The target was large ribosomal subunit protein uL24 from Candida albicans.

Target sequence: MAKISQDVSSSRSKARKAYFTASSVERRVLLSAPLSKELRQQYNVKSLPIRQNDEVLVVRGSKKGSEGKVNSVYRLKFAIQVDKLQKEKSNGASVPINIHPSKVVITKLHLDKDRKALIQRKGGKAE

Starting antibody Fv, with VH and VL each numbered sequentially: VH: QVQLVQSGAEVKKPGASVKVSCKAFGYTFTNYQIHWVRQAPGQGLEWVGWIHPKYDNKNYAQKFQGRVTMTRDTSISTAYMELSRLRSDDTAVYYCARYDKDDQTLDIWGQGTMVTVSS VL: DIQMTQSPSSVSASVGDRVTIACRASESVLDYLNWYQQRPGKAPQLLIYAASSLQSGVPSRFSGSGSGTDFTLTINSLQPEDFATYYCQQGYNMPLTFGGGTKLEIK

Computed backbone of the complex, before any changes:
């Protein structure tokens, strides 16, 4: 099995995993979106890392004015996908549109224990 | 009995401003965007812009940027469109319409407000 | 901006006729295509959404079809109240854009 010989796969595999883990944390910070005025007043924070099941309003780009639930957050692509927002590929198939979080405002938060803790760490009021 | 009721017709001179109101009845005003669409006499429909009454986010068509302002007063369920520096080619019926985000439609329209710009 | 092209610009027809109106988008709008009816002196009214779904209260003689860039509104067995102007409108991207309209006149 020639593909195993020179590669210390355990050491390189750990380095790749550590890189992706560190990159994921850094990209989470970059995947923050501003909260709506109403939410900023309620929670006393200006922005949060966007998460699945948050609701957003698109405020810039060709999809501005669209509203919906965040179905997916793709940290490697620096993008989110919003329910029902799709485009047609050259082969005719419909696929979700990638939207950068800088183009949206969070209008409803999906709250869980971890999210409330994050709000408190940022100096806000976790309801 | 969902409806949008607009202010009455206006006659203006070139260079003046006009402010059209759009009052919502029978539904929760803050849950739906309000879009503005105009129609010059004998012509088709032209989109002017939108405002979200709850969040106060708004966007205007490029040709109106700098001349149009959309506002709202949520305490009286009313949206407003103000168009400044009026020209004769701004003569049109101005409609407000409710935007249904789930179907991406303009599902309820006001009766229209005729704005006439003449010297 | 997505341009919407409607044809014909006008059509003359008689009560009982079948009329077909075409709408073409400059790029794919998937099925986010709406049709509005505007009777003389009245505001537009939503007729069809999502290319083929009838709005509540719209008679079954109206139908819509198409997806992507090419769409059709069909009116079977015209009635006197159907003489109006019809507009297609894409709901895919802002700015929302309308076709130029099709005026349906009595022959």
């Amino acid at each position: 099995m020639a593909k195993i010989s020179q590669d210390v796969s355990s050491s390189r595999s750990k380095a790749r995993k550590a890189y992706f883990t560190a990159s994921s944390v850094e990209r989470r910070v970059l995947l923050s979106a501003p909260l709506s005025k109403e939410l900023r007043q309620q929670y006393n924070v200006k922005s949060l890392p966007i998460r699945q099941n948050d609701e957003v309003l698109v405020v810039r780009g060709s999809k501005k004015g669209s509203e919906g639930k965040v179905n997916s957050v793709y940290r490697l692509k620096f993008a989110i996908q919003v329910d029902k927002l799709q485009k047609e590929k050259s082969n005719g198939a419909s696929v979700p549109i990638n939207i950068h979080p800088s183009k949206v405002v969070i209008t409803k938060l999906h709250l869980d224990k971890d999210r409330k803790a994050l709000i408190q760490r940022k100096g806000g009021k976790a309801e | 009995q969902v409806q949008l009721v607009q202010s009455g017709a206006e006659v203006k001179k070139p260079g003046a401003s006009v402010k059209v109101s759009c009052k919502a009845f029978g539904y929760t005003f803050t849950n739906y965007q309000i879009h503005w669409v105009r129609q010059a006499p004998g012509q088709g429909l032209e989109w002017v812009g939108w405002i979200h009454p709850k969040y106060d986010n708004k966007n205007y068509a490029q040709k109106f940027q700098g001349r149009v302002t959309m506002t709202r007063d949520t305490s009286i369920s009313t949206a407003y469109m103000e168009l400044s520096r009026l020209r004769s080619d701004d003569t049109a019926v101005y409609y407000c319409a409710r935007y249904d985000k789930d179907d991406q439609t303009l599902d309820i329209w006001g009766q229209g407000t005729m704005v006439t710009v003449s010297s | 901006d997505i341009q919407m092209t409607q044809s014909p610009s006008s059509v003359s027809a008689s009560v009982g006729d079948r009329v077909t109106i075409a709408c073409r988008a400059s790029e794919s709008v998937l099925d986010y295509l709406n049709w509005y009816q505007q009777r003389p002196g009245k505001a537009p009214q939503l007729l069809i959404y999502a290319a083929s779904s009838l709005q509540s209260g719209v008679p079954s003689r109206f139908s819509g079809s198409g997806s992507g860039t090419d769409f059709t509104l069909t009116i079977n067995s015209l009635q006197p109240e159907d003489f109006a102007t019809y507009y297609c409108q894409q709901g895919y991207n802002m700015p929302l854009t309308f076709g130029g309209g099709t005026k349906l006149e009595i022959k």

All structures and binding changes described here were computational predictions rather than experimental observations.

The first mutant combined VH N57I in CDR-H2 with VL M94E in CDR-L3, and the model predicted a stronger interface. Like the asparagine before it, VH I57 lay against target L57 and V59, a hydrophobic pair that probably suited isoleucine better. VL E94 kept the backbone hydrogen bond to target S62 and the contact with target K64, placing a negative charge near that lysine. Their contributions could not be separated here, and both substitutions were carried forward as the current lead.

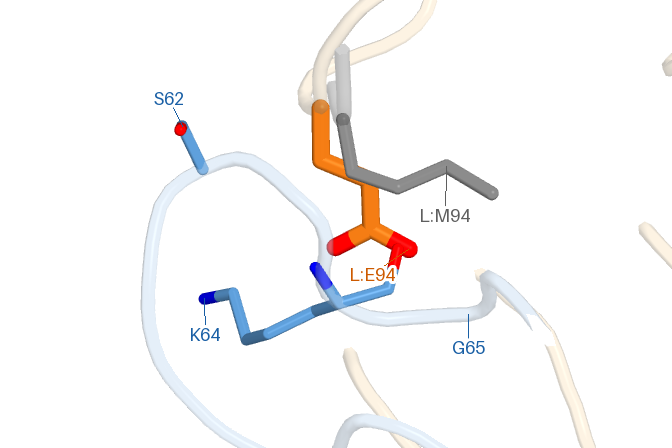
VL M94E, with the old side chain in gray, the new one in orange, and target S62, K64 and G65 in blue. These views use one predicted model apiece and draw its polar contacts as dashes; the description keeps to bonds found in a majority of the models.

VH K54W and I57Y were next combined with VL Y92E, and the predicted consequence was a large loss of binding. In the lead, VH K54 had grazed target E38, VH I57 had covered the hydrophobic pair, and VL Y92 had hydrogen-bonded to target K63 and Q86. The mutant could not be placed reliably on the target, so no new contacts explained the loss. It was discarded.

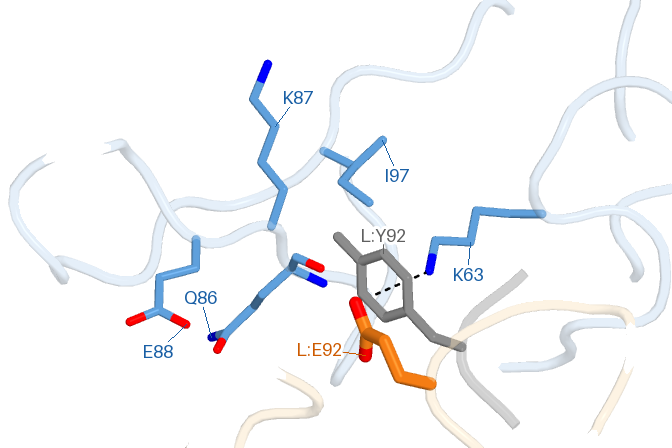
VL Y92E with target K63, Q86, K87, E88 and I97.

With VH N59D in CDR-H2, computed affinity improved over the current lead. The asparagine had simply rested against target K64, whereas the similarly sized aspartate added a salt bridge. VL E94 now formed a salt bridge to the same lysine, suggesting that carboxylates from both chains could share its positive charge. The substitution was kept.

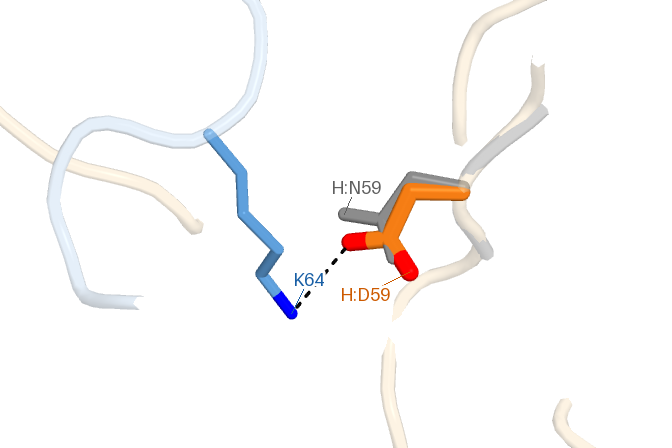
VH N59D with target K64.

By the model's reckoning, the VH K54R mutant bound about as well as the current lead. Where lysine had scarcely reached target E38, the longer arginine lay against this helix residue and formed a salt bridge. However, VH I57 lost contact with target V105, and VL L30 with target K87 and E88, which may have offset the gain. The lead was unchanged.

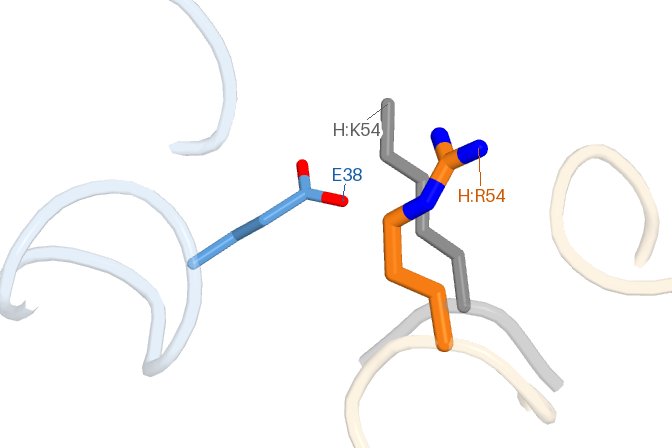
VH K54R with target E38.

Following VL L30W in CDR-L1, the target was expected to be bound far more weakly. Leucine had fitted along target strand residues Q86, K87 and E88; tryptophan gave up K87 and reached target S94. VL S28 also lost its packing against target E88, and VL Y92 its hydrogen bond to the target Q86 backbone. The bulky indole seemed to disturb its neighbors more than new contacts from VH H52 and K54 could compensate for, and leucine was retained.

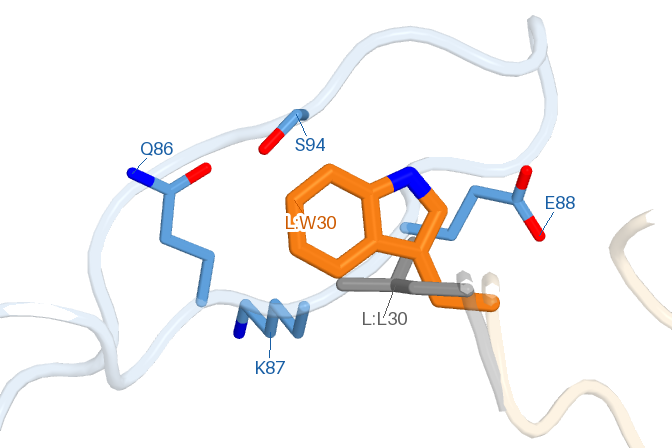
VL L30W with target Q86, K87, E88 and S94.

For VH T105S in CDR-H3 together with VL D31K in CDR-L1, the model indicated a stronger interface. Neither position touched the target consistently before or after, and a backbone hydrogen bond from VH D102 to target K84 disappeared. The contacts therefore did not explain the improvement. This mutant became the current lead.

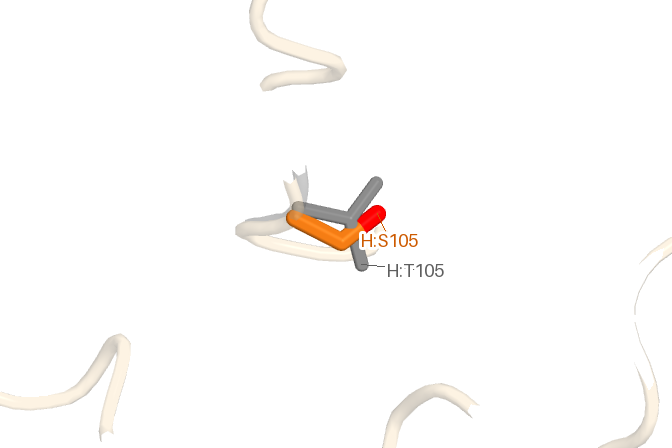
VH T105S, with no target residue near enough to be shown.

Combining VH K54R and K58A with VL V29I gave a slight predicted gain in binding. VH K54 already lay against target E38 in this lead, and arginine added a salt bridge. The other two positions had no lasting contact with the target in either form. The salt bridge may have helped, but VH K54R alone had earlier been neutral, so it could not be given the credit. All three substitutions were carried forward.

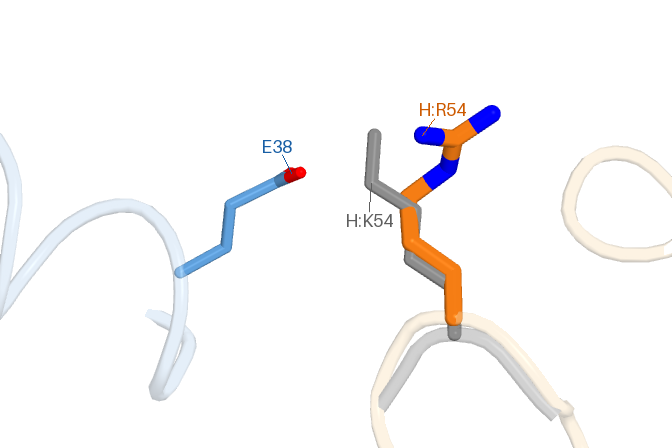
VH K54R beside target E38.

With VL Y32T in CDR-L1, modeled affinity rose slightly above that of the current lead. Tyrosine had hydrogen-bonded to the backbone of target K84, while the smaller threonine made no persistent contact. That bond was apparently dispensable, although its loss did not explain the gain. Threonine was kept.

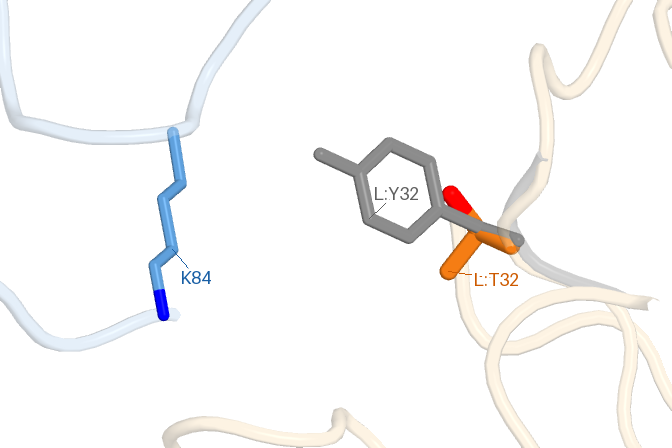
VL Y32T with target K84.

The VH D59N reversion was, in the model's estimate, a slightly weaker binder than the current lead. Asparagine still touched target K64, but its neutral amide could not form the salt bridge, and a new hydrogen bond between VH H52 and target E67 evidently did not make up the difference. The exchange had now favored the charged residue in both directions, and aspartate stayed.

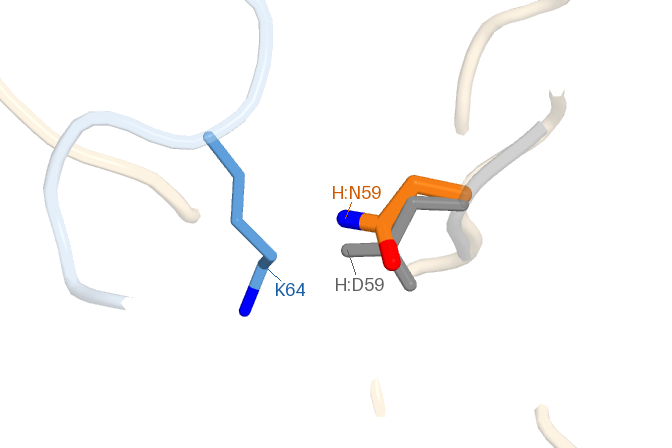
VH D59N with target K64.

After VH K101N in CDR-H3 and VL L30E were introduced together, binding was predicted to be far worse. VH N101 preserved the contact with target E67 and added a hydrogen bond to its backbone. VL E30 still touched target K87, but exchanged leucine's packing against target Q86 and E88 for hydrogen bonds to the E88 backbone and target S94. VL Y92 also ceased to pack against target K63. Placing a carboxylate near target E88 and removing a positive charge near target E67 could each have been costly, and the mutant was set aside.

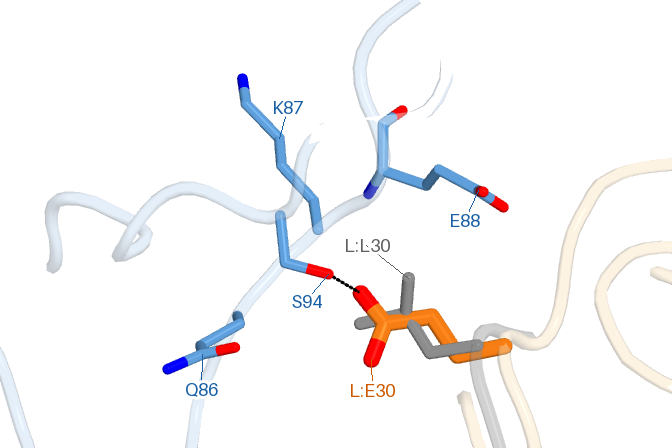
VL L30E with target Q86, K87, E88 and S94.

The VL E94M reversion, according to the model, weakened the interface. Methionine maintained the backbone hydrogen bond to target S62 and lay against target K64 and G65, but the salt bridge to K64 was gone. This isolated one substitution from the first mutant and suggested that charge mattered more here than extra packing. Glutamate was retained.

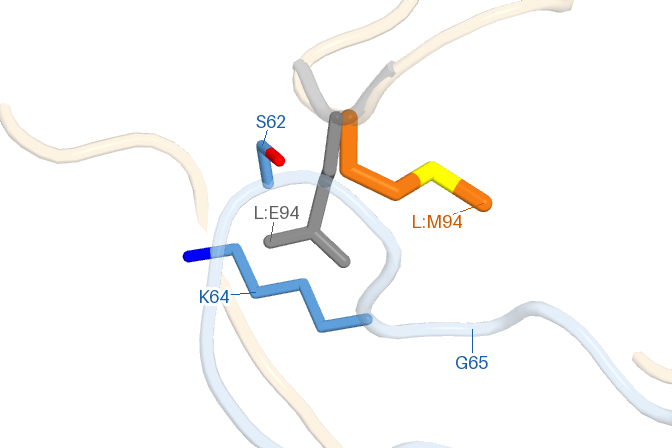
VL E94M with target S62, K64 and G65.

Pairing VH I57L with VL N93Q in CDR-L3 brought a computed loss of binding. Isoleucine had sat against target L57 and V59, whereas leucine, branched one carbon farther out, only brushed these residues and target V105. The longer VL Q93 stayed against target S62 but lost asparagine's hydrogen bond to target K63. Either conservative change might have spoiled the fit, and neither was kept.

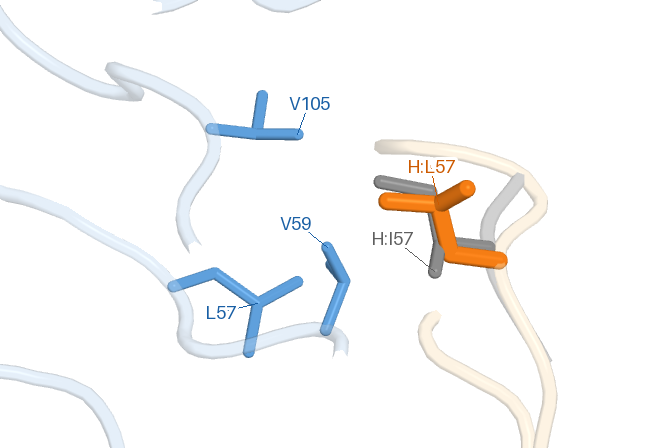
VH I57L with target L57, V59 and V105.

With VH R54K and I57V, predicted affinity fell below that of the current lead. Lysine preserved both the packing and the salt bridge with target E38, while valine held on to target L57 but lost target V59. The contacts pointed toward the shortened hydrophobic side chain, although this pair alone could not establish the cause. The lead remained as it was.

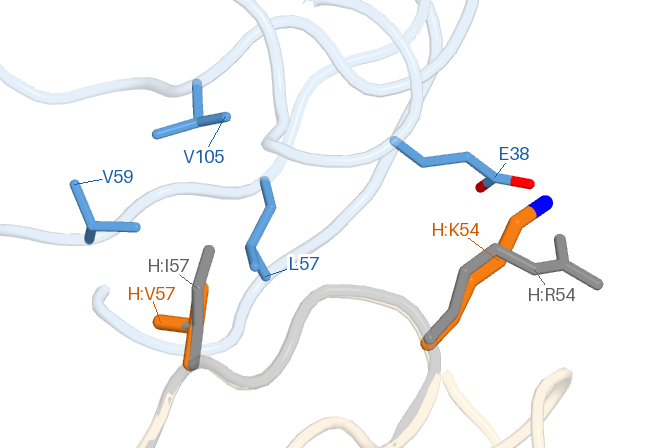
VH I57V and R54K with target E38, L57, V59 and V105.

The mutant carrying VH I57V alone was judged by the model a weaker binder than the current lead. One methylene shorter than isoleucine, valine lost target L57 and only skimmed target V59, and VH W50 also lost contact with target L57. Valine was thus sufficient for a predicted loss, probably because it covered the hydrophobic patch incompletely. Isoleucine stayed.

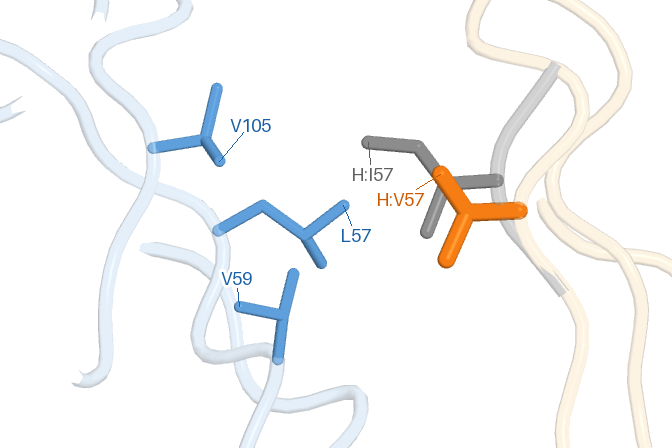
VH I57V with target L57, V59 and V105.

The best design overall was the lead established by VL Y32T. It carried VH K54R, N57I, K58A, N59D and T105S with VL V29I, D31K, Y32T and M94E. It was predicted to bind far better than the starting Fv, through a confidently modeled interface.

Final sequence: VH: QVQLVQSGAEVKKPGASVKVSCKAFGYTFTNYQIHWVRQAPGQGLEWVGWIHPRYDIADYAQKFQGRVTMTRDTSISTAYMELSRLRSDDTAVYYCARYDKDDQSLDIWGQGTMVTVSS VL: DIQMTQSPSSVSASVGDRVTIACRASESILKTLNWYQQRPGKAPQLLIYAASSLQSGVPSRFSGSGSGTDFTLTINSLQPEDFATYYCQQGYNEPLTFGGGTKLEIK

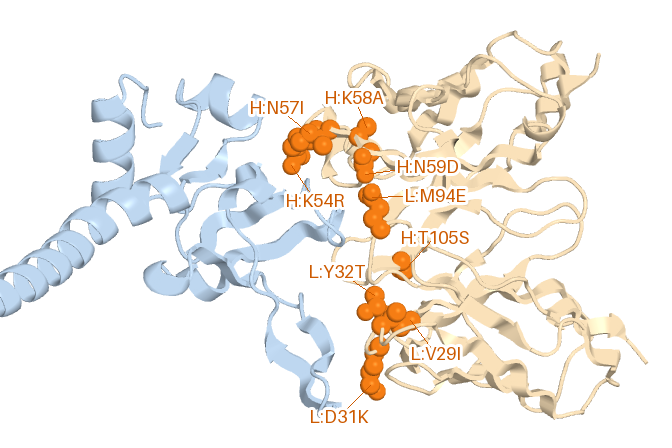
The whole final complex, with the target in pale blue, the binder in pale orange, and side chains that differ from the start as orange spheres.

Against this target, the predictions most clearly favored acidic side chains at VH 59 and VL 94 to pair with target K64, isoleucine at VH 57 over target L57 and V59, and leucine at VL 30 along target Q86 to E88. A basic residue at VH 54 complemented target E38, with no clear preference for arginine over lysine. The interface also retained hydrogen bonds from VH Q33 and VL S28, Y92 and N93, packing from VH W50, Y55 and K101, and a salt bridge from VH D56 to target K37, although none of these positions was tested alone. A small residue sufficed at VL 32.

The predictions disfavored removing either carboxylate near target K64, shortening VH 57 to valine, or enlarging VL 30 to tryptophan. VH K54W, I57Y, I57L and K101N and VL L30E, Y92E and N93Q warranted caution too, but had fared poorly only in combinations. Overall, the model preferred matched charges and closely fitting hydrophobic side chains, and an added hydrogen bond or salt bridge did not by itself ensure a predicted gain.